The target is a protein containing a PRD domain, and the binder is an antibody Fv with a heavy and a light chain. The site is a largely helical surface with an adjoining loop.

Target sequence: MNNGAVINDVGEQAAQTERLADKMLQQVFALLSRHDIVPNDVQEQMLTSHVRAMAHRSISGEPLPEVDASLFEEISEDSMMLAREVVAQFGNLPDEEAWLLSVHFEVAKDNL

Starting design: VH: QITLKESGPTLVKPTQTLTLTCTFSGFSGSFRNIAVSWIRQPPGKALEWLASIYTEEPNDYNPSLKSRLTVTKDTSKNQVVLTMTNMDPVDTATYYCARILNLQLRYWGQGTLVTVSS VL: DIQMTQSPSSLSTSVGDRVTITCRASQDVNDDVAWYQQKPGKAPKLLIYDADILESGVASRFSGSGSGTDFTFTISSLQPEDVATYFCQQNNEIPYTFGQGTKLEIK

A model of the two together, with the target as the first chain:
Amino acid sequence: MNNGAVINDVGEQAAQTERLADKMLQQVFALLSRHDIVPNDVQEQMLTSHVRAMAHRSISGEPLPEVDASLFEEISEDSMMLAREVVAQFGNLPDEEAWLLSVHFEVAKDNL
Amino acid sequence: QITLKESGPTLVKPTQTLTLTCTFSGFSGSFRNIAVSWIRQPPGKALEWLASIYTEEPNDYNPSLKSRLTVTKDTSKNQVVLTMTNMDPVDTATYYCARILNLQLRYWGQGTLVTVSS
Amino acid sequence: DIQMTQSPSSLSTSVGDRVTITCRASQDVNDDVAWYQQKPGKAPKLLIYDADILESGVASRFSGSGSGTDFTFTISSLQPEDVATYFCQQNNEIPYTFGQGTKLEIK
């Protein structure tokens, strides 16, 4: 069941995905800035690509591939909390999306 | 399909604390990531956004009302709870909870009218 | 706070007519405007978001346009079931604010 991401046209889904991704990226970068997290150019490109994939799954209902929780045991509580805030903004993504997103915040958080 | 329902008292005396509960049903996935706004509408007037809660802690409150509002989430009961202190007759309104999905208020409860009167 | 000013405050017109409602933001809100329909005794229903995107399941006679501070909502051919109050809302910055509403009636 798709939690509210019902689209009648594949081209329409692509356009809606792009618009959602742009809005979510604005939210993500504002959030990171408030917490003094500044991704470098490569990290920003990877984060952007990841958020676009999240938006695609949110719109299309495509399931997230299985994720091994043990891979995220070393993620700091701070990075995980920020990731959960972003996932909640989508409103229809599973908790595992936060695990994947948190890596992007974790690697960027100590940049100067 | 997702259903939201507001519950709580319909009559509150001035200075009392209002507690409203929004109960969700018919959804799949984790309630922790269900984002909710509270909105009120005085009779015949514009809607007023009160607060939004995204995860376990509230993220946003209307600054003009922030000192009077608390929103919490009970994931075990699939509920979001609004608490508003020091009620006044001007707070008489229909109170709605609404689900935020992809940044928009896409699902609304039917609302509950709260009258503040002695 | 960003004020959303709607015009007109009420409108009475005939089935089949084109309806236009405007909304002006007191400052630039980009395209972060939504339009809602509210029938008496009911909760608001989202019709348009991001200024011009039609919500899934909403009739194609509804449309929106605008950016920055000036926004327009249109019903291309009014139907009897469209009798309602219509609101714009900005979600560019908190507090998120609504217009005062436009009451639409049929003559």

Numbering runs sequentially along each chain, not by an antibody scheme. Binder residues are labelled heavy or light, and unlabelled residues belong to the target. The site takes in Arg19 to Gln27, Ser58 and Ile59, and Met81 to Asp95, where Gly91 to Pro94 form the loop. All structures and binding outcomes here are predictions, with no experimental measurements behind them.

The first candidate makes the replacements heavy N33D and E57V. Heavy Asn33 touches Val87 and hydrogen-bonds to Asp95, while heavy Glu57 has no steady partner. What follows for predicted binding is a large enhancement. The binder shifts, setting heavy Asp33 against Asn92, Leu93 and Pro94, and heavy Val57 against Met81, Arg84 and Ala88. Valine plausibly suits this helix better than an acid near Glu85 does, though neither replacement is tested alone. This becomes the working design.

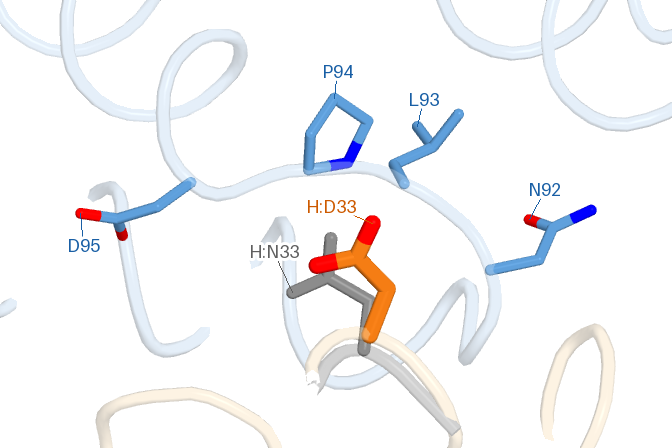
Heavy N33D is shown near Asn92 to Asp95, with the old binder laid onto the new pose, the old side chain gray, the new one orange and target residues blue. These views use one predicted model apiece and draw its polar contacts as dashes; the text counts only contacts that most of the models share.

Next come heavy N102H and light I53E. Heavy Asn102 touches Leu20 and hydrogen-bonds to Ser58 and the Phe90 backbone; light Ile53 rests on Arg19. In the model, this candidate performs better than the working design. The histidine ring adds packing against Ser58, Ile59 and Phe90, and the glutamate forms a salt bridge with Arg19. Fuller packing and charge pairing may both help, and both replacements are kept.

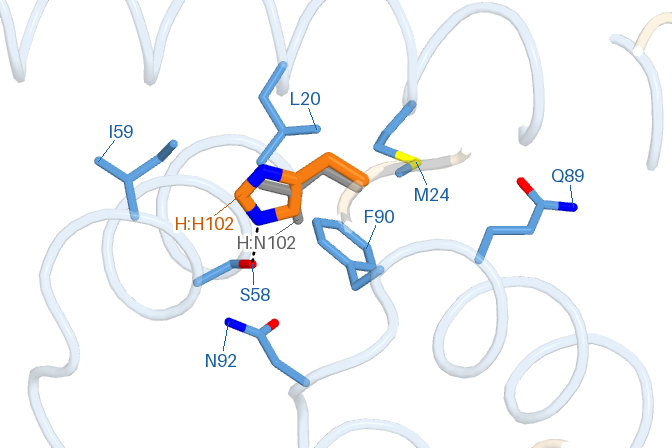
Heavy N102H is shown among Leu20, Ser58, Ile59 and Phe90.

Heavy Y54L and H102N replace a tyrosine lying on Ala88 and the histidine just introduced. Affinity is expected to decrease sharply. The pose moves, the leucine meets Val87 and Ala88, and the asparagine keeps its bond to Ser58 but lacks the packing on Ile59 and Phe90. That loss may contribute, although the leucine could share the blame.

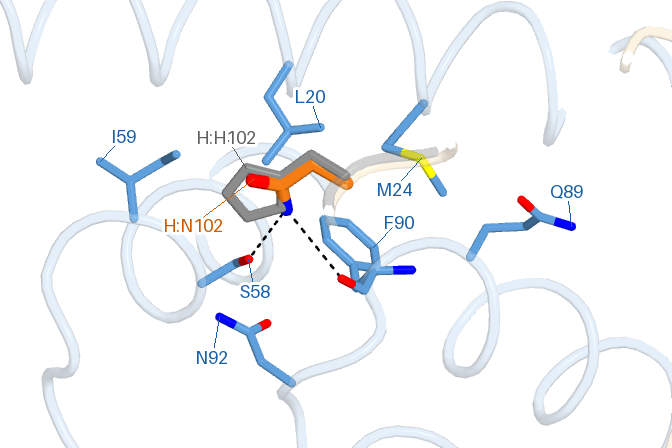
Heavy H102N is shown with Leu20, Ser58, Ile59 and Phe90.

Heavy A35K, Y54H and I100T alter the tyrosine on Ala88 and two residues that only graze Gly91. Predicted binding is improved. The histidine still rests on Ala88, the lysine and threonine make only glancing contact, and heavy Leu103 now reaches Gln27. These small differences do not clearly explain the gain. All three replacements join the working design.

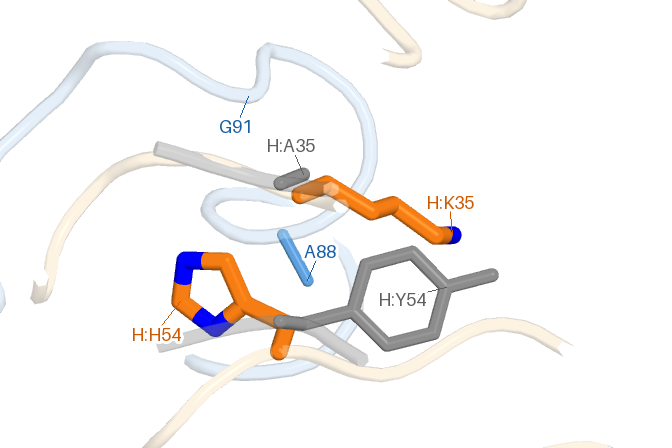
Heavy Y54H and A35K appear beside Ala88 and Gly91.

Heavy E56W and P58M come with light D31H. Heavy Glu56 lies against Arg84 and the like-charged Asp95, heavy Pro58 skims Met81 and Glu85, and light Asp31 pairs with Lys23. The computed effect on binding is about nil. Tryptophan covers the same two residues, while the other new side chains find no steady partner. Relief of repulsion might offset the lost salt bridge. The working design stays.

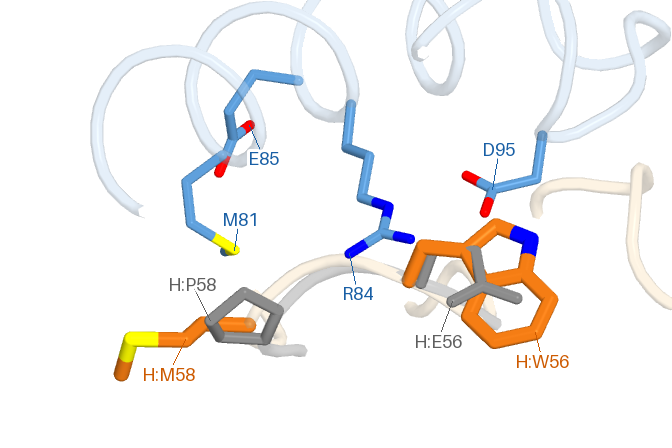
Heavy E56W and P58M are drawn with Met81, Arg84, Glu85 and Asp95.

Heavy H54Y, E56D and L101I change the residues touching Ala88, Arg84 and Asp95, and Asn92, respectively. The predicted call is worse. Tyrosine gains a hydrogen bond to the Leu93 backbone and isoleucine still touches Asn92, but the shorter aspartate hardly reaches the target, and heavy Val57 leaves Ala88. Looser packing on this helix may be the cost.

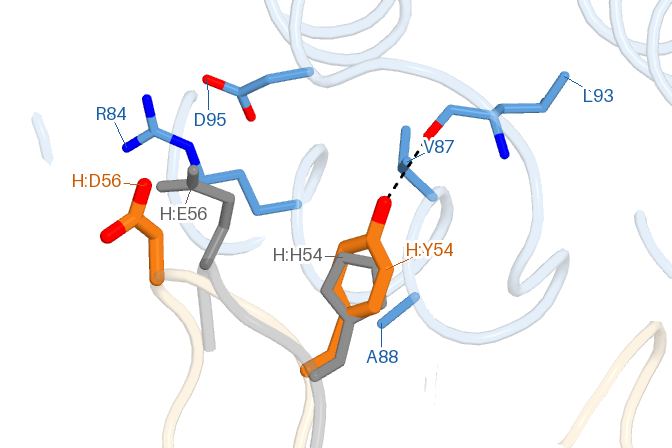
Heavy E56D and H54Y are shown near Arg84, Ala88, Leu93 and Asp95.

The binder is next changed by heavy L103F with light Y49H and D50P. Heavy Leu103 sits among Lys23, Met24, Gln27 and Gln89, light Tyr49 brushes Arg19, and light Asp50 pairs with Lys23. Modelled binding is impaired. Phenylalanine keeps those neighbors but loses a backbone hydrogen bond to Gln89, histidine grazes Lys23, and proline rests on Arg19. Lys23 loses its salt bridges to light positions 31 and 50, which probably outweighs new polar contacts elsewhere.

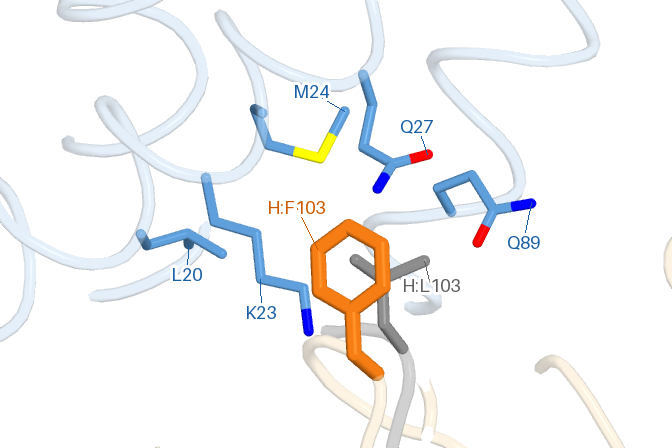
Heavy L103F is shown among Lys23, Met24, Gln27 and Gln89.

Heavy V57E and light E53I replace a valine now lying on Arg84, Glu85 and Ala88, and the glutamate paired with Arg19. This candidate is predicted to perform far worse than the working design. In a shifted pose, heavy Glu57 contacts Leu31, Arg34, His35 and Glu85, while heavy Asp33 leaves the loop. Isoleucine touches Arg19 without pairing its charge. A new salt bridge to Arg34 apparently cannot repay these losses.

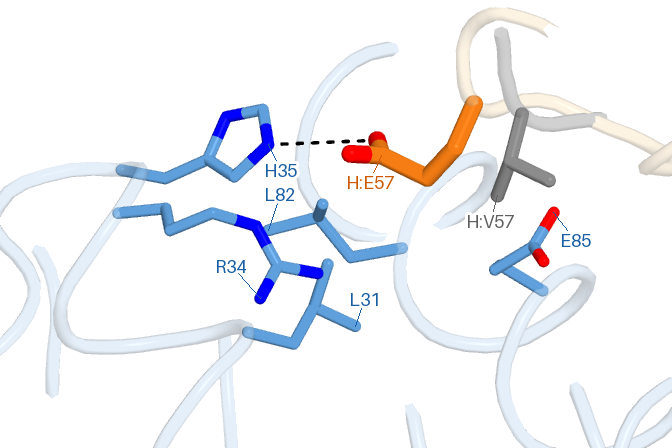
Heavy V57E is shown near Leu31, Arg34, His35 and Glu85, with the old binder laid onto the new pose.

Heavy V57P and L101Q, with light E53I, alter those same two contacts and the leucine on Asn92. Computed affinity falls steeply. Glutamine still meets Asn92, but proline has no stable contact and the Arg19 salt bridge is gone. The binder again shifts and heavy Asp33 leaves the loop, suggesting that the valine helps hold the pose.

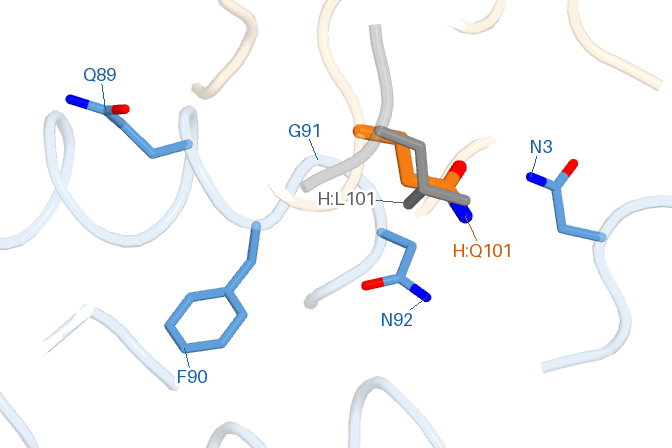
Heavy L101Q appears beside Gln89, Phe90, Gly91 and Asn92.

Heavy D33P and E56W replace the aspartate on Asn92 to Pro94 and the glutamate on Arg84 and Asp95. Predicted binding is reduced. Tryptophan adds contact with Pro94, whereas proline only skims the loop. Since the tryptophan appeared earlier in a neutral candidate, proline is the likelier cause.

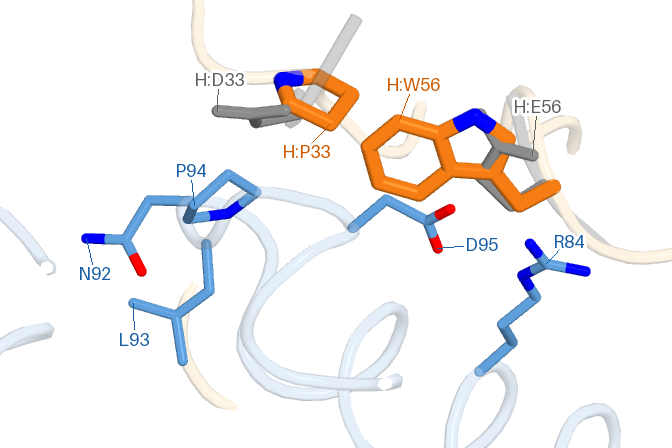
Heavy E56W and D33P are shown with Arg84 and Asn92 to Asp95.

Heavy D33S and light D31N remove two acids, one on the loop and one paired with Lys23. The modelled effect is essentially null. Serine touches Asn92 and hydrogen-bonds to the loop backbone, asparagine hydrogen-bonds to Lys23, and heavy Arg32 pairs with Asp95. New polar contacts seem to stand in for the old ones, and neither replacement is kept.

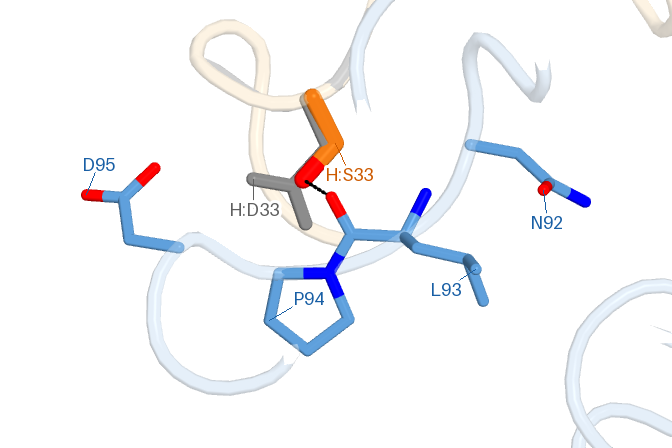
Heavy D33S is drawn beside Asn92, Leu93, Pro94 and Asp95.

Heavy V57K, T100V and L101G change the valine on Arg84, Glu85 and Ala88, the threonine grazing Gly91, and the leucine on Asn92. The computed call is far worse. The new valine meets Gln89, but lysine and glycine scarcely reach the target, and heavy Asp33 comes off the loop as the pose moves. Losing two nonpolar supports at once is a plausible reason.

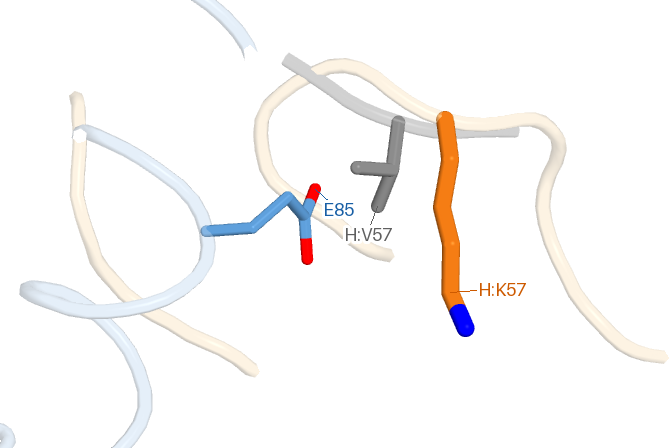
Heavy V57K is shown near Glu85, with the old binder laid onto the new pose.

Heavy D33N and V57E restore the starting residues in place of the aspartate on the loop and the valine on the helix. A large impairment of binding is predicted. The binder shifts, with asparagine bonding to Asp95 and glutamate lying against Leu31, His35 and Glu85. This mirrors the first candidate, so the pair appears to matter even with the later replacements present.

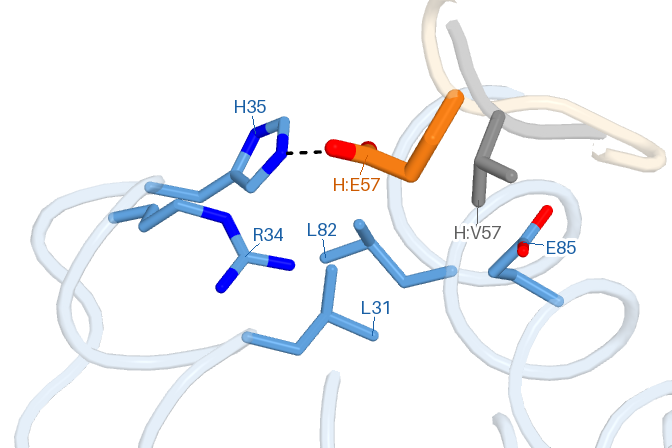
Heavy V57E appears with Leu31, His35 and Glu85, with the old binder laid onto the new pose.

Heavy D33P, E56M and R99K alter the loop contact, the glutamate on Arg84 and Asp95, and an arginine bonded to the Gly91 backbone. In the model, this candidate performs far worse than the working design. Lysine keeps that bond and methionine adds Val87, but proline misses Asn92 and heavy His102 loses its packing on Phe90. Proline is again suspect, though the contacts do not explain so large a drop.

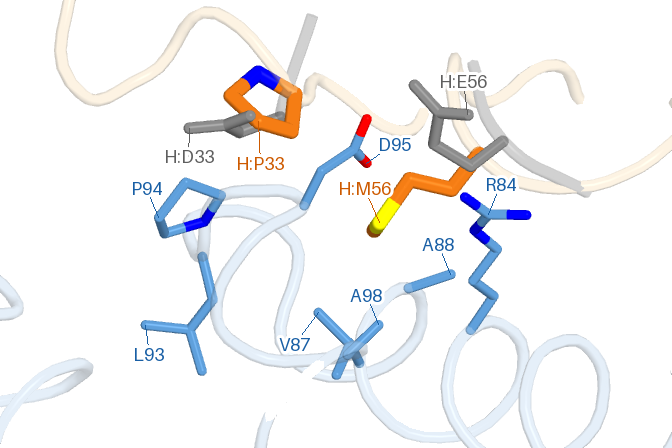
Heavy E56M and D33P are shown near Arg84, Val87, Leu93, Pro94 and Asp95.

Heavy D33E lengthens the acid on the loop, and light S56T replaces a serine with no steady contact. Affinity is expected to stay about the same. Glutamate keeps Asn92, Leu93 and Pro94, and threonine hydrogen-bonds to Gln16. The loop seems to have room for a longer acid, but the working design is retained.

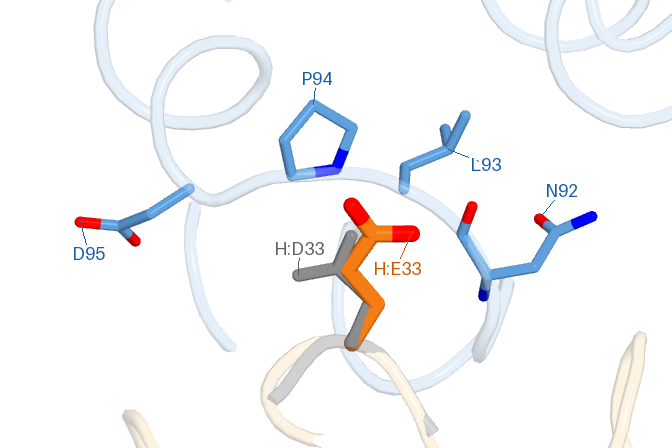
Heavy D33E is shown beside Asn92 to Asp95.

Heavy D33I and T100S replace that same aspartate on the loop and the threonine near Gly91. Predicted binding is greatly reduced. Serine still grazes Gly91, but the pose changes and isoleucine settles on Val87, Ala88 and Asp95. A branched hydrophobic side chain may favor the helix at the loop's expense.

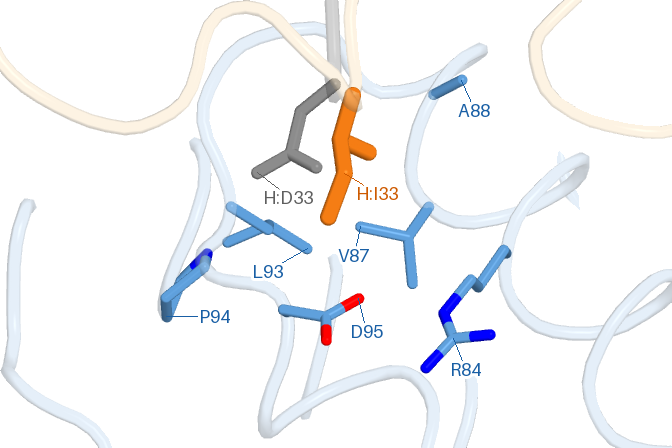
Heavy D33I is shown near Val87, Ala88 and Asp95, with the old binder laid onto the new pose.

Heavy L101I and Q104N change the leucine on Asn92 and a glutamine without a steady partner. The computed effect is unfavorable. Asparagine likewise finds no partner, isoleucine only brushes Phe90 to Asn92, and heavy Arg99 loses its bond to Gly91. Branching closer to the backbone may disturb the fit, consistent with the earlier candidate carrying this isoleucine.

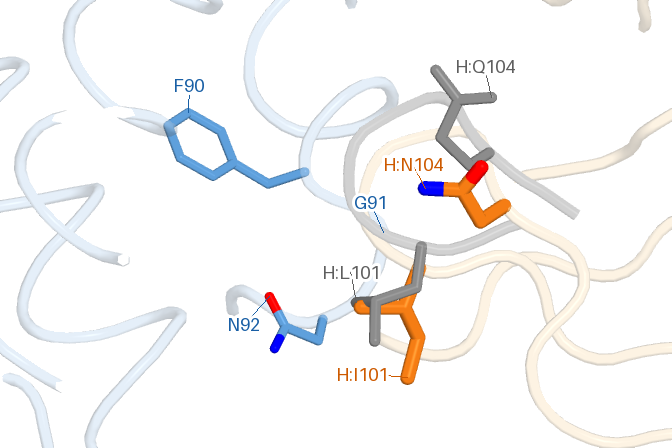
Heavy L101I and Q104N are drawn with Phe90, Gly91 and Asn92.

Heavy V57K and light Y49E replace the valine on Arg84, Glu85 and Ala88, and the tyrosine brushing Arg19. The predicted call is worse. Lysine retains only Arg84, the new glutamate makes no lasting contact, and heavy Glu56 leaves Arg84 and Asp95. A long, positive side chain probably fits poorly beside Arg84.

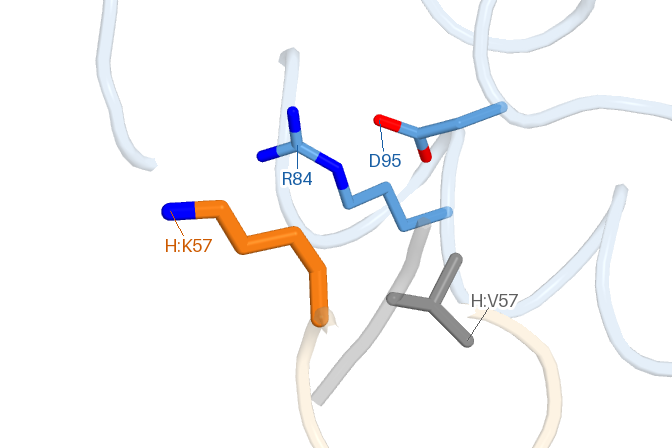
Heavy V57K is shown with Arg84 and Asp95, with the old binder laid onto the new pose.

The best design overall is the fourth candidate, carrying heavy N33D, A35K, Y54H, E57V, I100T and N102H with light I53E. It is predicted to bind far better than the start, and its interface is modelled with confidence.

Final design: VH: QITLKESGPTLVKPTQTLTLTCTFSGFSGSFRDIKVSWIRQPPGKALEWLASIHTEVPNDYNPSLKSRLTVTKDTSKNQVVLTMTNMDPVDTATYYCARTLHLQLRYWGQGTLVTVSS VL: DIQMTQSPSSLSTSVGDRVTITCRASQDVNDDVAWYQQKPGKAPKLLIYDADELESGVASRFSGSGSGTDFTFTISSLQPEDVATYFCQQNNEIPYTFGQGTKLEIK

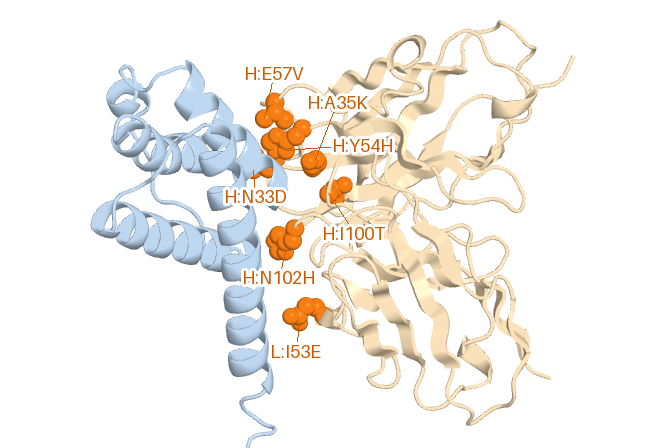
The final complex has the target in pale blue and the binder in pale orange, with side chains that differ from the start as orange spheres.

The predictions favor a binder that holds both the helix around Ala88 and the loop after it. On the helix, that means a compact nonpolar valine at heavy 57, histidine at heavy 54, and enough length at heavy 56 to reach Arg84. On the loop, it means aspartate at heavy 33, with glutamate or serine tolerated, alongside heavy Arg99 and Leu101. Heavy His102 combines ring packing with a hydrogen bond to Ser58, and heavy Leu103 lies between Met24 and Gln89. The light chain supplies acids: light Glu53 for Arg19, and light Asp31, Asp32 and Asp50 for Lys23, the first of which appears dispensable.

Because the replacements come in groups, single-position lessons remain inferences. With that caution, the predictions argue against charged residues or proline at heavy 57, proline or isoleucine at heavy 33, replacing the leucine at heavy 101, and giving up the acids at light 50 and 53.